The target is an acetyltransferase from Alteromonadales. The site lies where one face of a helix meets neighbouring strands and loops, and it offers a mix of aromatic, polar and charged side chains.

Target sequence: MSFTKHYQAPNITDFMAIRNKVGWQNPAQSVVAKSLENSLFHICIEIDNTLVGYGRVVGDGAMYFYLLDIVVDPDFQSAGIGKSLMQEIERYLSKQITPGATVGLLAAHGKEAFYQQFGYQPRTGEPLGLGMCKFI

Starting design, a minibinder of 64 residues: SNLTRAERVKILNDAISAVQAKEDAAEAELEKYPEGDPIAIRLEAEIEGYQARLTELYGMLRKQ

Modelled complex:
Amino acid sequence: MSFTKHYQAPNITDFMAIRNKVGWQNPAQSVVAKSLENSLFHICIEIDNTLVGYGRVVGDGAMYFYLLDIVVDPDFQSAGIGKSLMQEIERYLSKQITPGATVGLLAAHGKEAFYQQFGYQPRTGEPLGLGMCKFI
Amino acid sequence: SNLTRAERVKILNDAISAVQAKEDAAEAELEKYPEGDPIAIRLEAEIEGYQARLTELYGMLRKQ
Repeated sequence: MSFTKHYQAPNITDFMAIRNKVGWQNPAQSVVAKSLENSLFHICIEIDNTLVGYGRVVGDGAMYFYLLDIVVDPDFQSAGIGKSLMQEIERYLSKQITPGATVGLLAAHGKEAFYQQFGYQPRTGEPLGLGMCKFI
Repeated sequence: SNLTRAERVKILNDAISAVQAKEDAAEAELEKYPEGDPIAIRLEAEIEGYQARLTELYGMLRKQ
């Protein structure tokens, strides 16, 4: 058995299931479908047609890119799937980014060092301010 | 043409994999040469071409 990769949007039921498995709440399926439809890039990693890893990029395709839903099925954590997702995302971004573009993310708790391996730096409040979010 | 969406998606994913393999091979070969070597310059141009092709393929897939 080997991993397969694909770059279209994931099956929506599988996407919602892997999010639930890592403790993330899903809105209504119609909202999820709209969100997936508005993505710039998807990377899906599967074993036997089962989604075991996912990540996506949203943004304006020019100045601002945001990484979302970087997730690995907990039962497959030691297989290097997270690194593979980020390598695929970085490959996509390498041609999309021009000088002055911003790529951002909000790391899951305890995952900051993982993203730092790929050059992402936490905002510490100096010289640039902290990241900000609002939950609705 | 007469292809189904599933067939188009498979063709595009296969094409992406093929171009990624070429980019990976070119990146590995590039590591064997110092910066500025004529071979390195050619490989860098090839890699840029593969990356541009991947961008096109990712875009085609998103529109399916």

On the target, the helix presents Glu88, Arg91, Tyr92, Ser94, Lys95 and Gln96, while the strands and loops add His6, Tyr7, Gln8 and the stretch from Ser39 to His42. The binder meets this surface with two helices. The first runs from target Gln8 and Tyr7 to Arg91, and the second returns from target Lys95 towards Phe41 and Leu40. All structures and outcomes here are a model's predictions, plausible but not verified by measurement.

Binding with Gln20Ile is predicted to improve over the starting design. On the binder's first helix, Gln20 hydrogen bonds to target Tyr7 and Glu88 and rests against Arg91. Isoleucine gives up the hydrogen bonds and lies against Tyr7 and Arg91, which suggests that covering the aromatic ring and the arginine's carbon chain is worth more here than polar pairing. The replacement is carried forward.

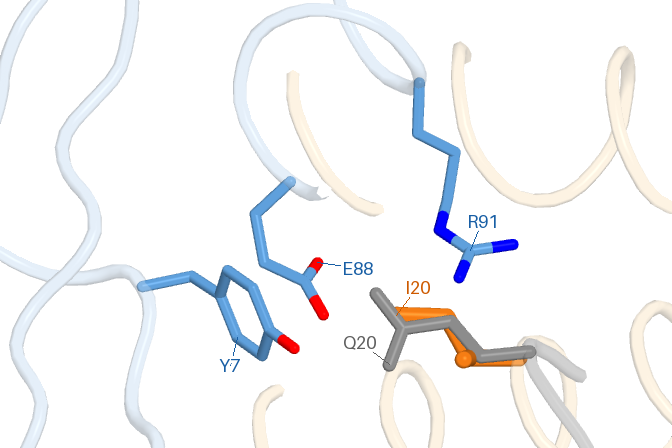
Gln20Ile, with the old side chain in gray, the new one in orange, and target Tyr7, Glu88 and Arg91 in blue. Throughout, dashed lines are the polar contacts of just the one model drawn; the description keeps to bonds found in a majority of the models.

Carrying Asp24Leu/Glu48Lys, the binder is predicted to be weaker than the best design so far. Binder Asp24 forms a salt bridge with target Arg91, which leucine only grazes. On the second helix, Glu48 brushes target Lys95, whereas lysine finds no lasting partner. Binder Ile20 also loses touch with target Tyr7. Removing acids beside a basic patch is a plausible cause, though the cost cannot be divided between the replacements.

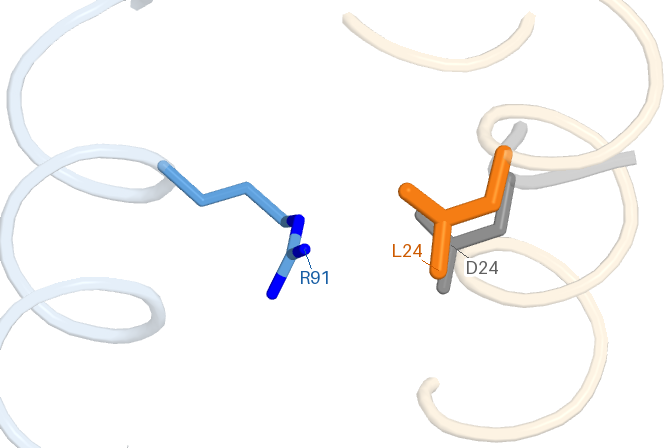
Asp24Leu beside target Arg91.

Ile20Asp is expected to weaken binding greatly. The mutant cannot be placed reliably on the target, so its contacts are unknown. A short, charged side chain probably cannot cover target Tyr7 and Arg91 as isoleucine does, and it may be repelled by nearby Glu88.

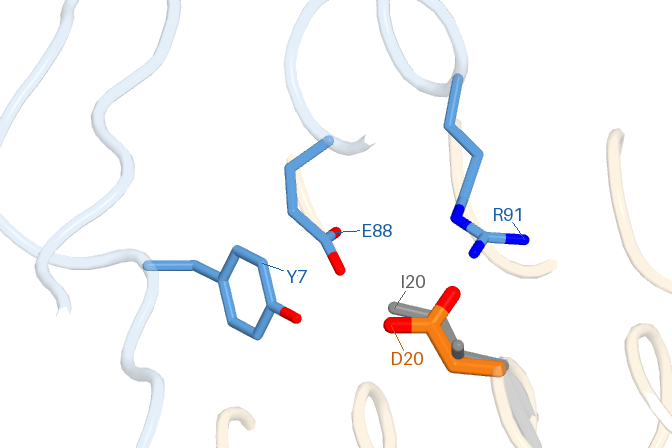
Ile20Asp overlaid on the earlier pose, with target Tyr7, Glu88 and Arg91.

In the Leu54Lys mutant, the modelled interaction with the target is strongly disfavoured. Leu54, on the binder's second helix, leans on target Arg91, and with lysine there no dependable complex emerges. The likely difficulty is a positive charge brought against the arginine in place of a nonpolar surface.

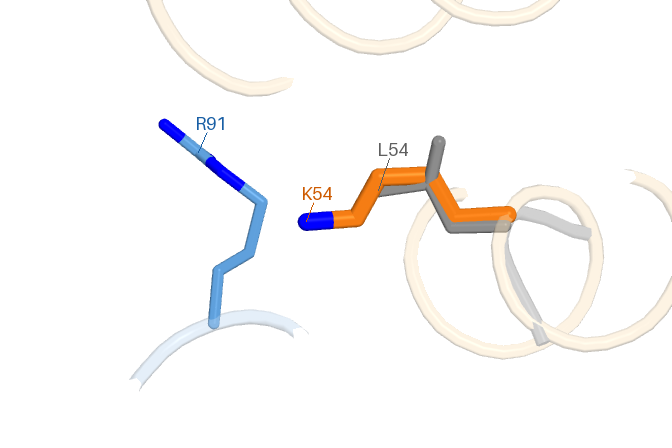
Leu54Lys overlaid on the earlier pose, next to target Arg91.

The predicted effect of Glu23Gln/Asp24Tyr on affinity is highly detrimental. Both of these first-helix acids pair with target Arg91, and the mutant that neutralises them has no well-defined binding mode. Lost charge complementarity is a reasonable explanation, although the bulk of tyrosine could also contribute.

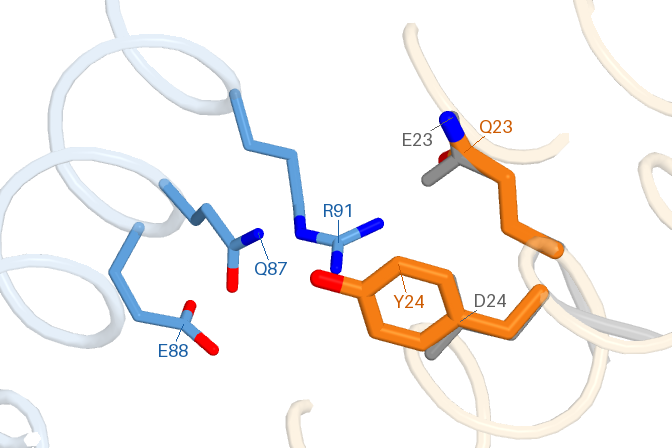
Glu23Gln/Asp24Tyr superimposed on the earlier pose, with target Gln87, Glu88 and Arg91.

Computed binding with Tyr58Leu worsens sharply. On the binder's second helix, Tyr58 sits against target Phe41 and Tyr92, and leucine still reaches both. Nearby, binder Arg62 loses its hydrogen bond to the backbone of target Ser39 and its contact with Leu40. The smaller side chain may fill this aromatic patch less well, but the contacts alone do not establish why the loss is so large.

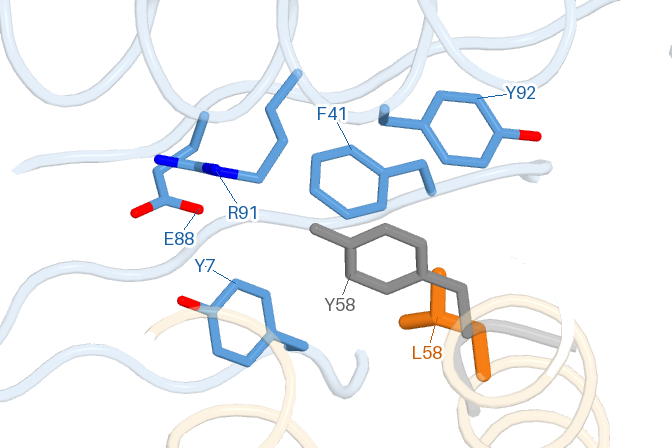
Tyr58Leu among target Tyr7, Phe41, Glu88, Arg91 and Tyr92.

With Ser17Asp/Ile20Glu, the binder is expected to be far weaker than the best design so far. Binder Ser17 only skims target Tyr7, while Ile20, a helical turn away, lies against Tyr7 and Arg91. The mutant's placement is uncertain. Acids near the target's Tyr7 ring and Glu88 are presumably unwelcome, in keeping with Ile20Asp, though neither replacement is tested alone.

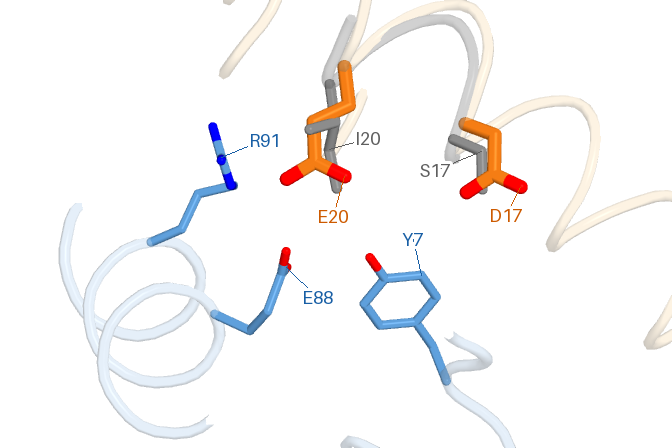
Ser17Asp/Ile20Glu laid over the earlier pose, with target Tyr7, Glu88 and Arg91.

Asp24Glu is expected to leave binding about as it is. Glutamate keeps the salt bridge to target Arg91, so charge seems to matter more than side-chain length at this position. The best design so far retains Asp24.

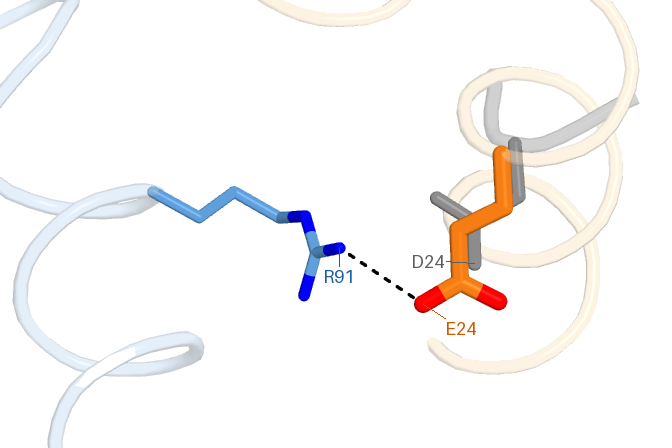
Asp24Glu beside target Arg91.

Under Tyr58Phe, interaction with the target is predicted to be heavily disfavoured. Phenylalanine keeps the contacts with target Phe41 and Tyr92 and adds Tyr7, while binder Arg62 again loses its hydrogen bond to target Ser39. Only a hydroxyl is removed, so that group appears important, but it has no evident hydrogen-bond partner and its role remains unexplained.

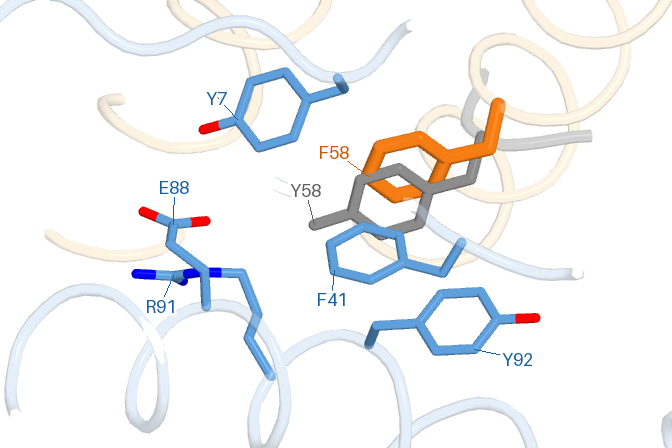
Tyr58Phe among target Tyr7, Phe41, Glu88, Arg91 and Tyr92.

The computed effect of Ile20Thr/Arg62Ser on affinity is severely detrimental. Threonine still touches target Arg91 but no longer Tyr7. Near the end of the second helix, serine keeps neither of the arginine's contacts with target Ser39 and Leu40, and binder Leu61 comes away from target Gln8. Smaller polar side chains seem to thin the interface in both places, and either could be responsible.

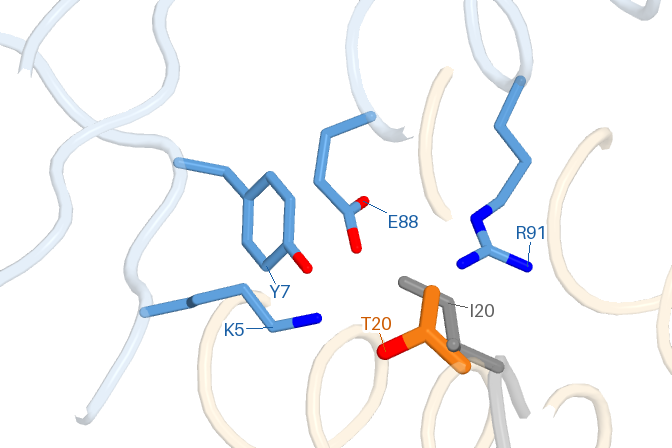
Ile20Thr with target Lys5, Tyr7, Glu88 and Arg91.

Binding with Ile20Tyr/Glu48Leu is predicted to worsen greatly. Tyrosine keeps contact with target Tyr7 and Arg91, while leucine loses the glutamate's light touch on Lys95. Binder Glu23 loses its salt bridge to target Arg91, binder Tyr58 gains contact with target Tyr7, and binder Arg62 moves its hydrogen bond from the backbone of target Ser39 to that of Leu40. The large ring may force its neighbours to adjust, but its effect is not separated from that of Glu48Leu.

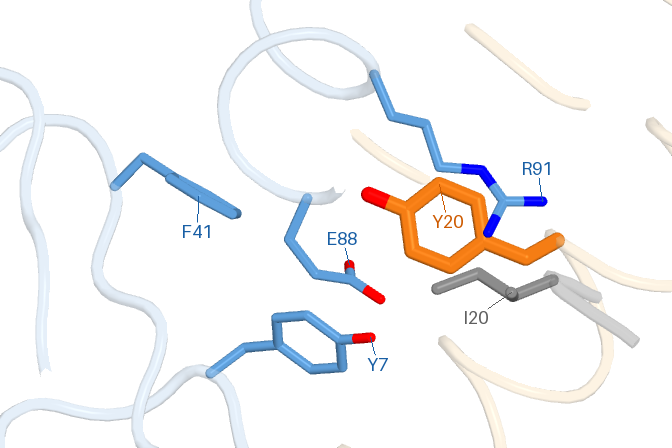
Ile20Tyr with target Tyr7, Phe41, Glu88 and Arg91.

Carrying Ala52Asp/Leu61Tyr, the binder is modelled as much weaker than the best design so far. Both positions are on the second helix, where Ala52 hardly reaches target Lys95 and Leu61 nestles against target Tyr7 and Gln8. No trustworthy arrangement is found for the mutant. Crowding by the tyrosine is one possibility, and a penalty from the new charge is another.

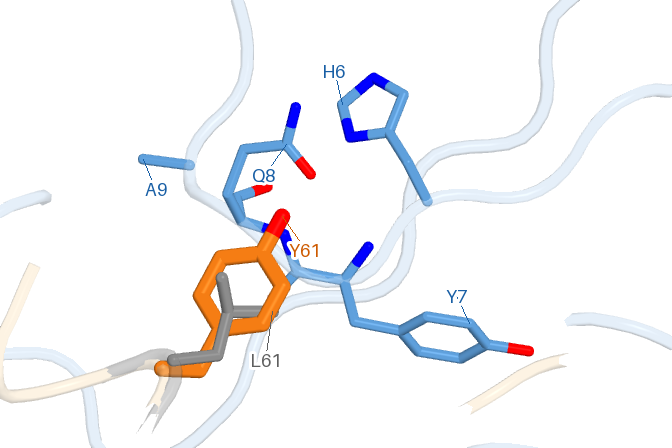
Leu61Tyr overlaid on the earlier pose, with target His6, Tyr7, Gln8 and Ala9.

Gln51Leu is expected to improve binding. On the binder's second helix, both the old and new side chains lie along target Lys95. With leucine, binder Glu48 also forms a salt bridge to that lysine, and binder Tyr58 regains contact with target Tyr7. Leucine plausibly suits the lysine's carbon chain and helps position its charged tip near the acid. This replacement joins Gln20Ile in the best design so far.

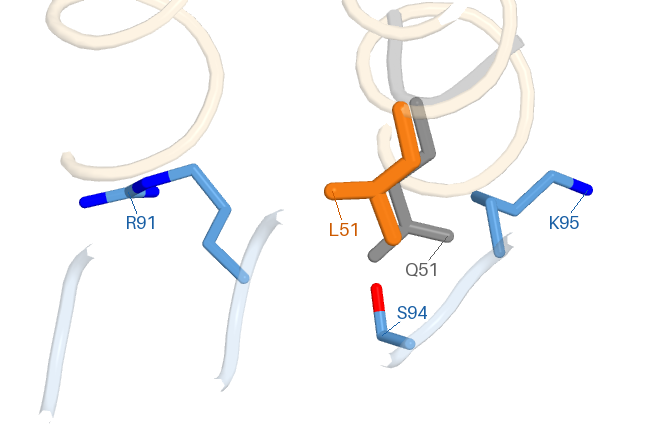
Gln51Leu beside target Arg91, Ser94 and Lys95.

In the Leu61Val/Arg62Leu mutant, interaction with the target is predicted to be favoured. Valine preserves the contacts with target Tyr7 and Gln8, and the new Leu62 stays against target Leu40 while giving up the hydrogen bond to Ser39. That bond is therefore dispensable here, which makes it a doubtful explanation for the Tyr58 results. A better nonpolar fit may account for the gain, but the credit belongs to the pair, and both are carried forward.

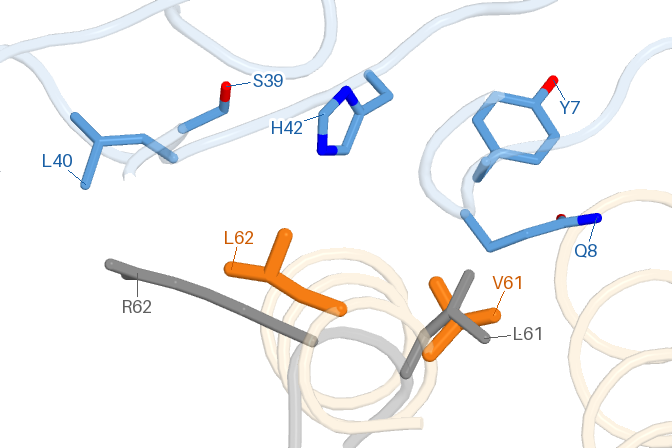
Leu61Val/Arg62Leu with target Tyr7, Gln8, Ser39, Leu40 and His42.

The expected effect of Ile16Val on affinity is strongly detrimental. Ile16, on the binder's first helix, presses against target Tyr7, and shortening it by one carbon leaves the binder without a reliable placement. The full reach of isoleucine may be needed to meet the ring.

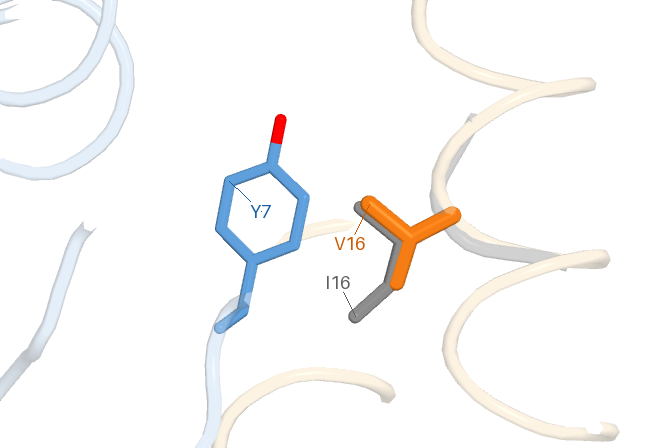
Ile16Val superimposed on the earlier pose, beside target Tyr7.

Modelled binding with Asn13Ser/Tyr58Leu falls steeply. On the first helix, binder Asn13 touches target His6 and hydrogen bonds to Gln8 and the backbone of Tyr7. Binder Tyr58 now contacts target Tyr7, Phe41 and Tyr92. The mutant yields no convincing complex, and since Tyr58Leu is already costly alone in an earlier design, this says little about serine.

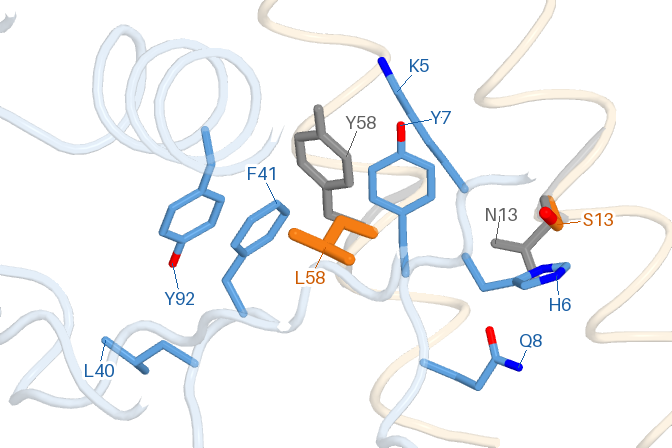
Asn13Ser/Tyr58Leu laid over the earlier pose, with target residues including His6, Tyr7, Gln8, Phe41 and Tyr92.

With Asn13Lys, the binder is predicted to be far weaker than the best design so far. Its position on the target is again unresolved, this time with only residue 13 changed. A long, charged lysine probably cannot reproduce the hydrogen bonds that the compact amide, both a donor and an acceptor, makes with target Tyr7 and Gln8.

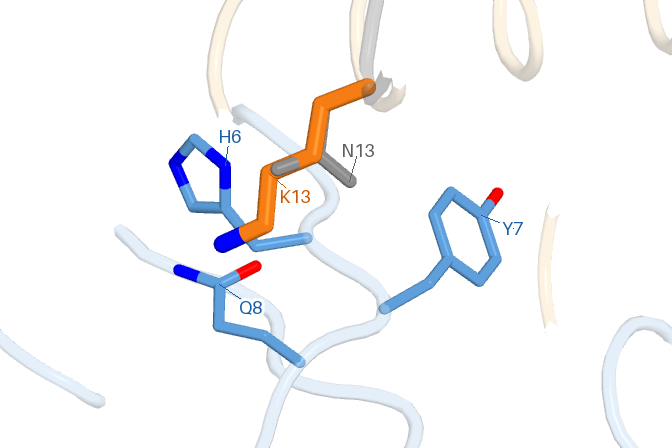
Asn13Lys overlaid on the earlier pose, with target His6, Tyr7 and Gln8.

Val61Tyr is expected to weaken binding. The binder shifts, and the tyrosine meets target Ala9, Leu36 and Glu37 instead of Tyr7 and Gln8. Binder Arg5 and Asn13 gain hydrogen bonds to the target backbone at Ala9 and Lys5 respectively, and binder Leu12 reaches target Gln8. In exchange, the binder loses the Asn13 hydrogen bond to target Gln8, the Ile20 contact with target Arg91 and the Glu48 salt bridge to target Lys95. The ring seems too large for the original position.

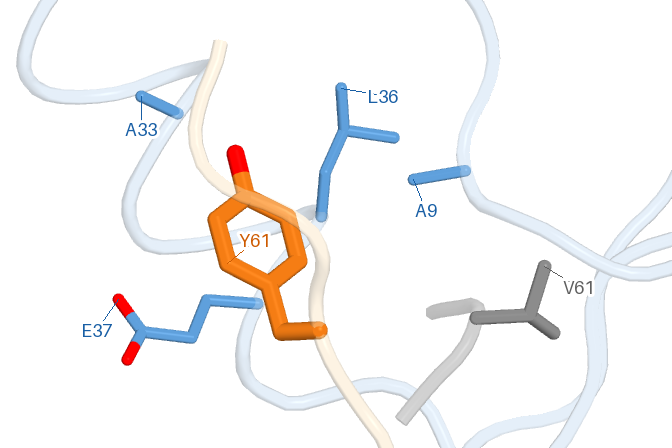
Val61Tyr, with the old binder laid onto the new pose, beside target Ala9, Ala33, Leu36 and Glu37.

Under Val9Lys, the computed interaction with the target is disfavoured. Early in the binder's first helix, valine and lysine both rest on target Gln8, so the contacts do not explain the decline. Val9 stays.

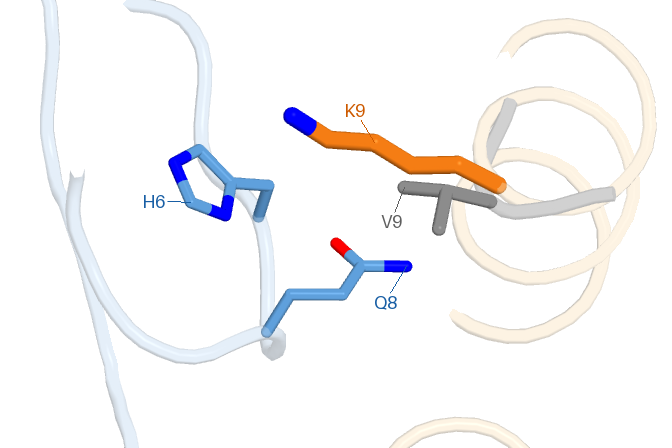
Val9Lys beside target His6 and Gln8.

The best design overall carries Gln20Ile/Gln51Leu/Leu61Val/Arg62Leu. It is predicted to bind far better than the starting design, and its interface is modelled with confidence.

Final sequence: SNLTRAERVKILNDAISAVIAKEDAAEAELEKYPEGDPIAIRLEAEIEGYLARLTELYGMVLKQ

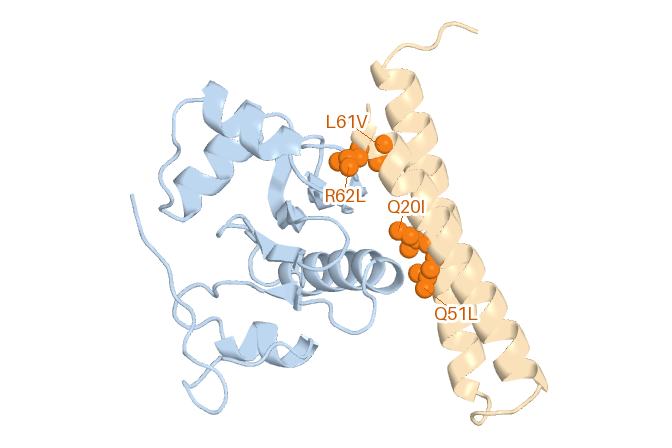
The whole final complex, with the target in pale blue, the binder in pale orange and the side chains that differ from the start as orange spheres.

The predictions favour a binder that surrounds target Tyr7 and Gln8 with closely sized nonpolar side chains: isoleucine at positions 16 and 20, and valine at 9 and 61, the latter together with Leu62 against target Leu40. Binder Asn13 supplies hydrogen bonds along this stretch. Binder Tyr58 sits among target Tyr7, Phe41 and Tyr92, where neither leucine nor phenylalanine can stand in for it.

Along the target helix, the predictions favour giving each basic residue both a nonpolar neighbour and an acidic partner. Target Arg91 takes binder Ile20 and Leu54, along with Glu23 and either aspartate or glutamate at 24. Target Lys95 takes binder Leu51 and Glu48.

The modelled results argue against an acid at binder position 20, lysine at 9, 13 or 54, a shorter side chain at 16 and a bulky ring at 61. Removing the acids that face target Arg91, or placing threonine or tyrosine at binder position 20, also looks unfavourable, though that evidence comes only from paired replacements.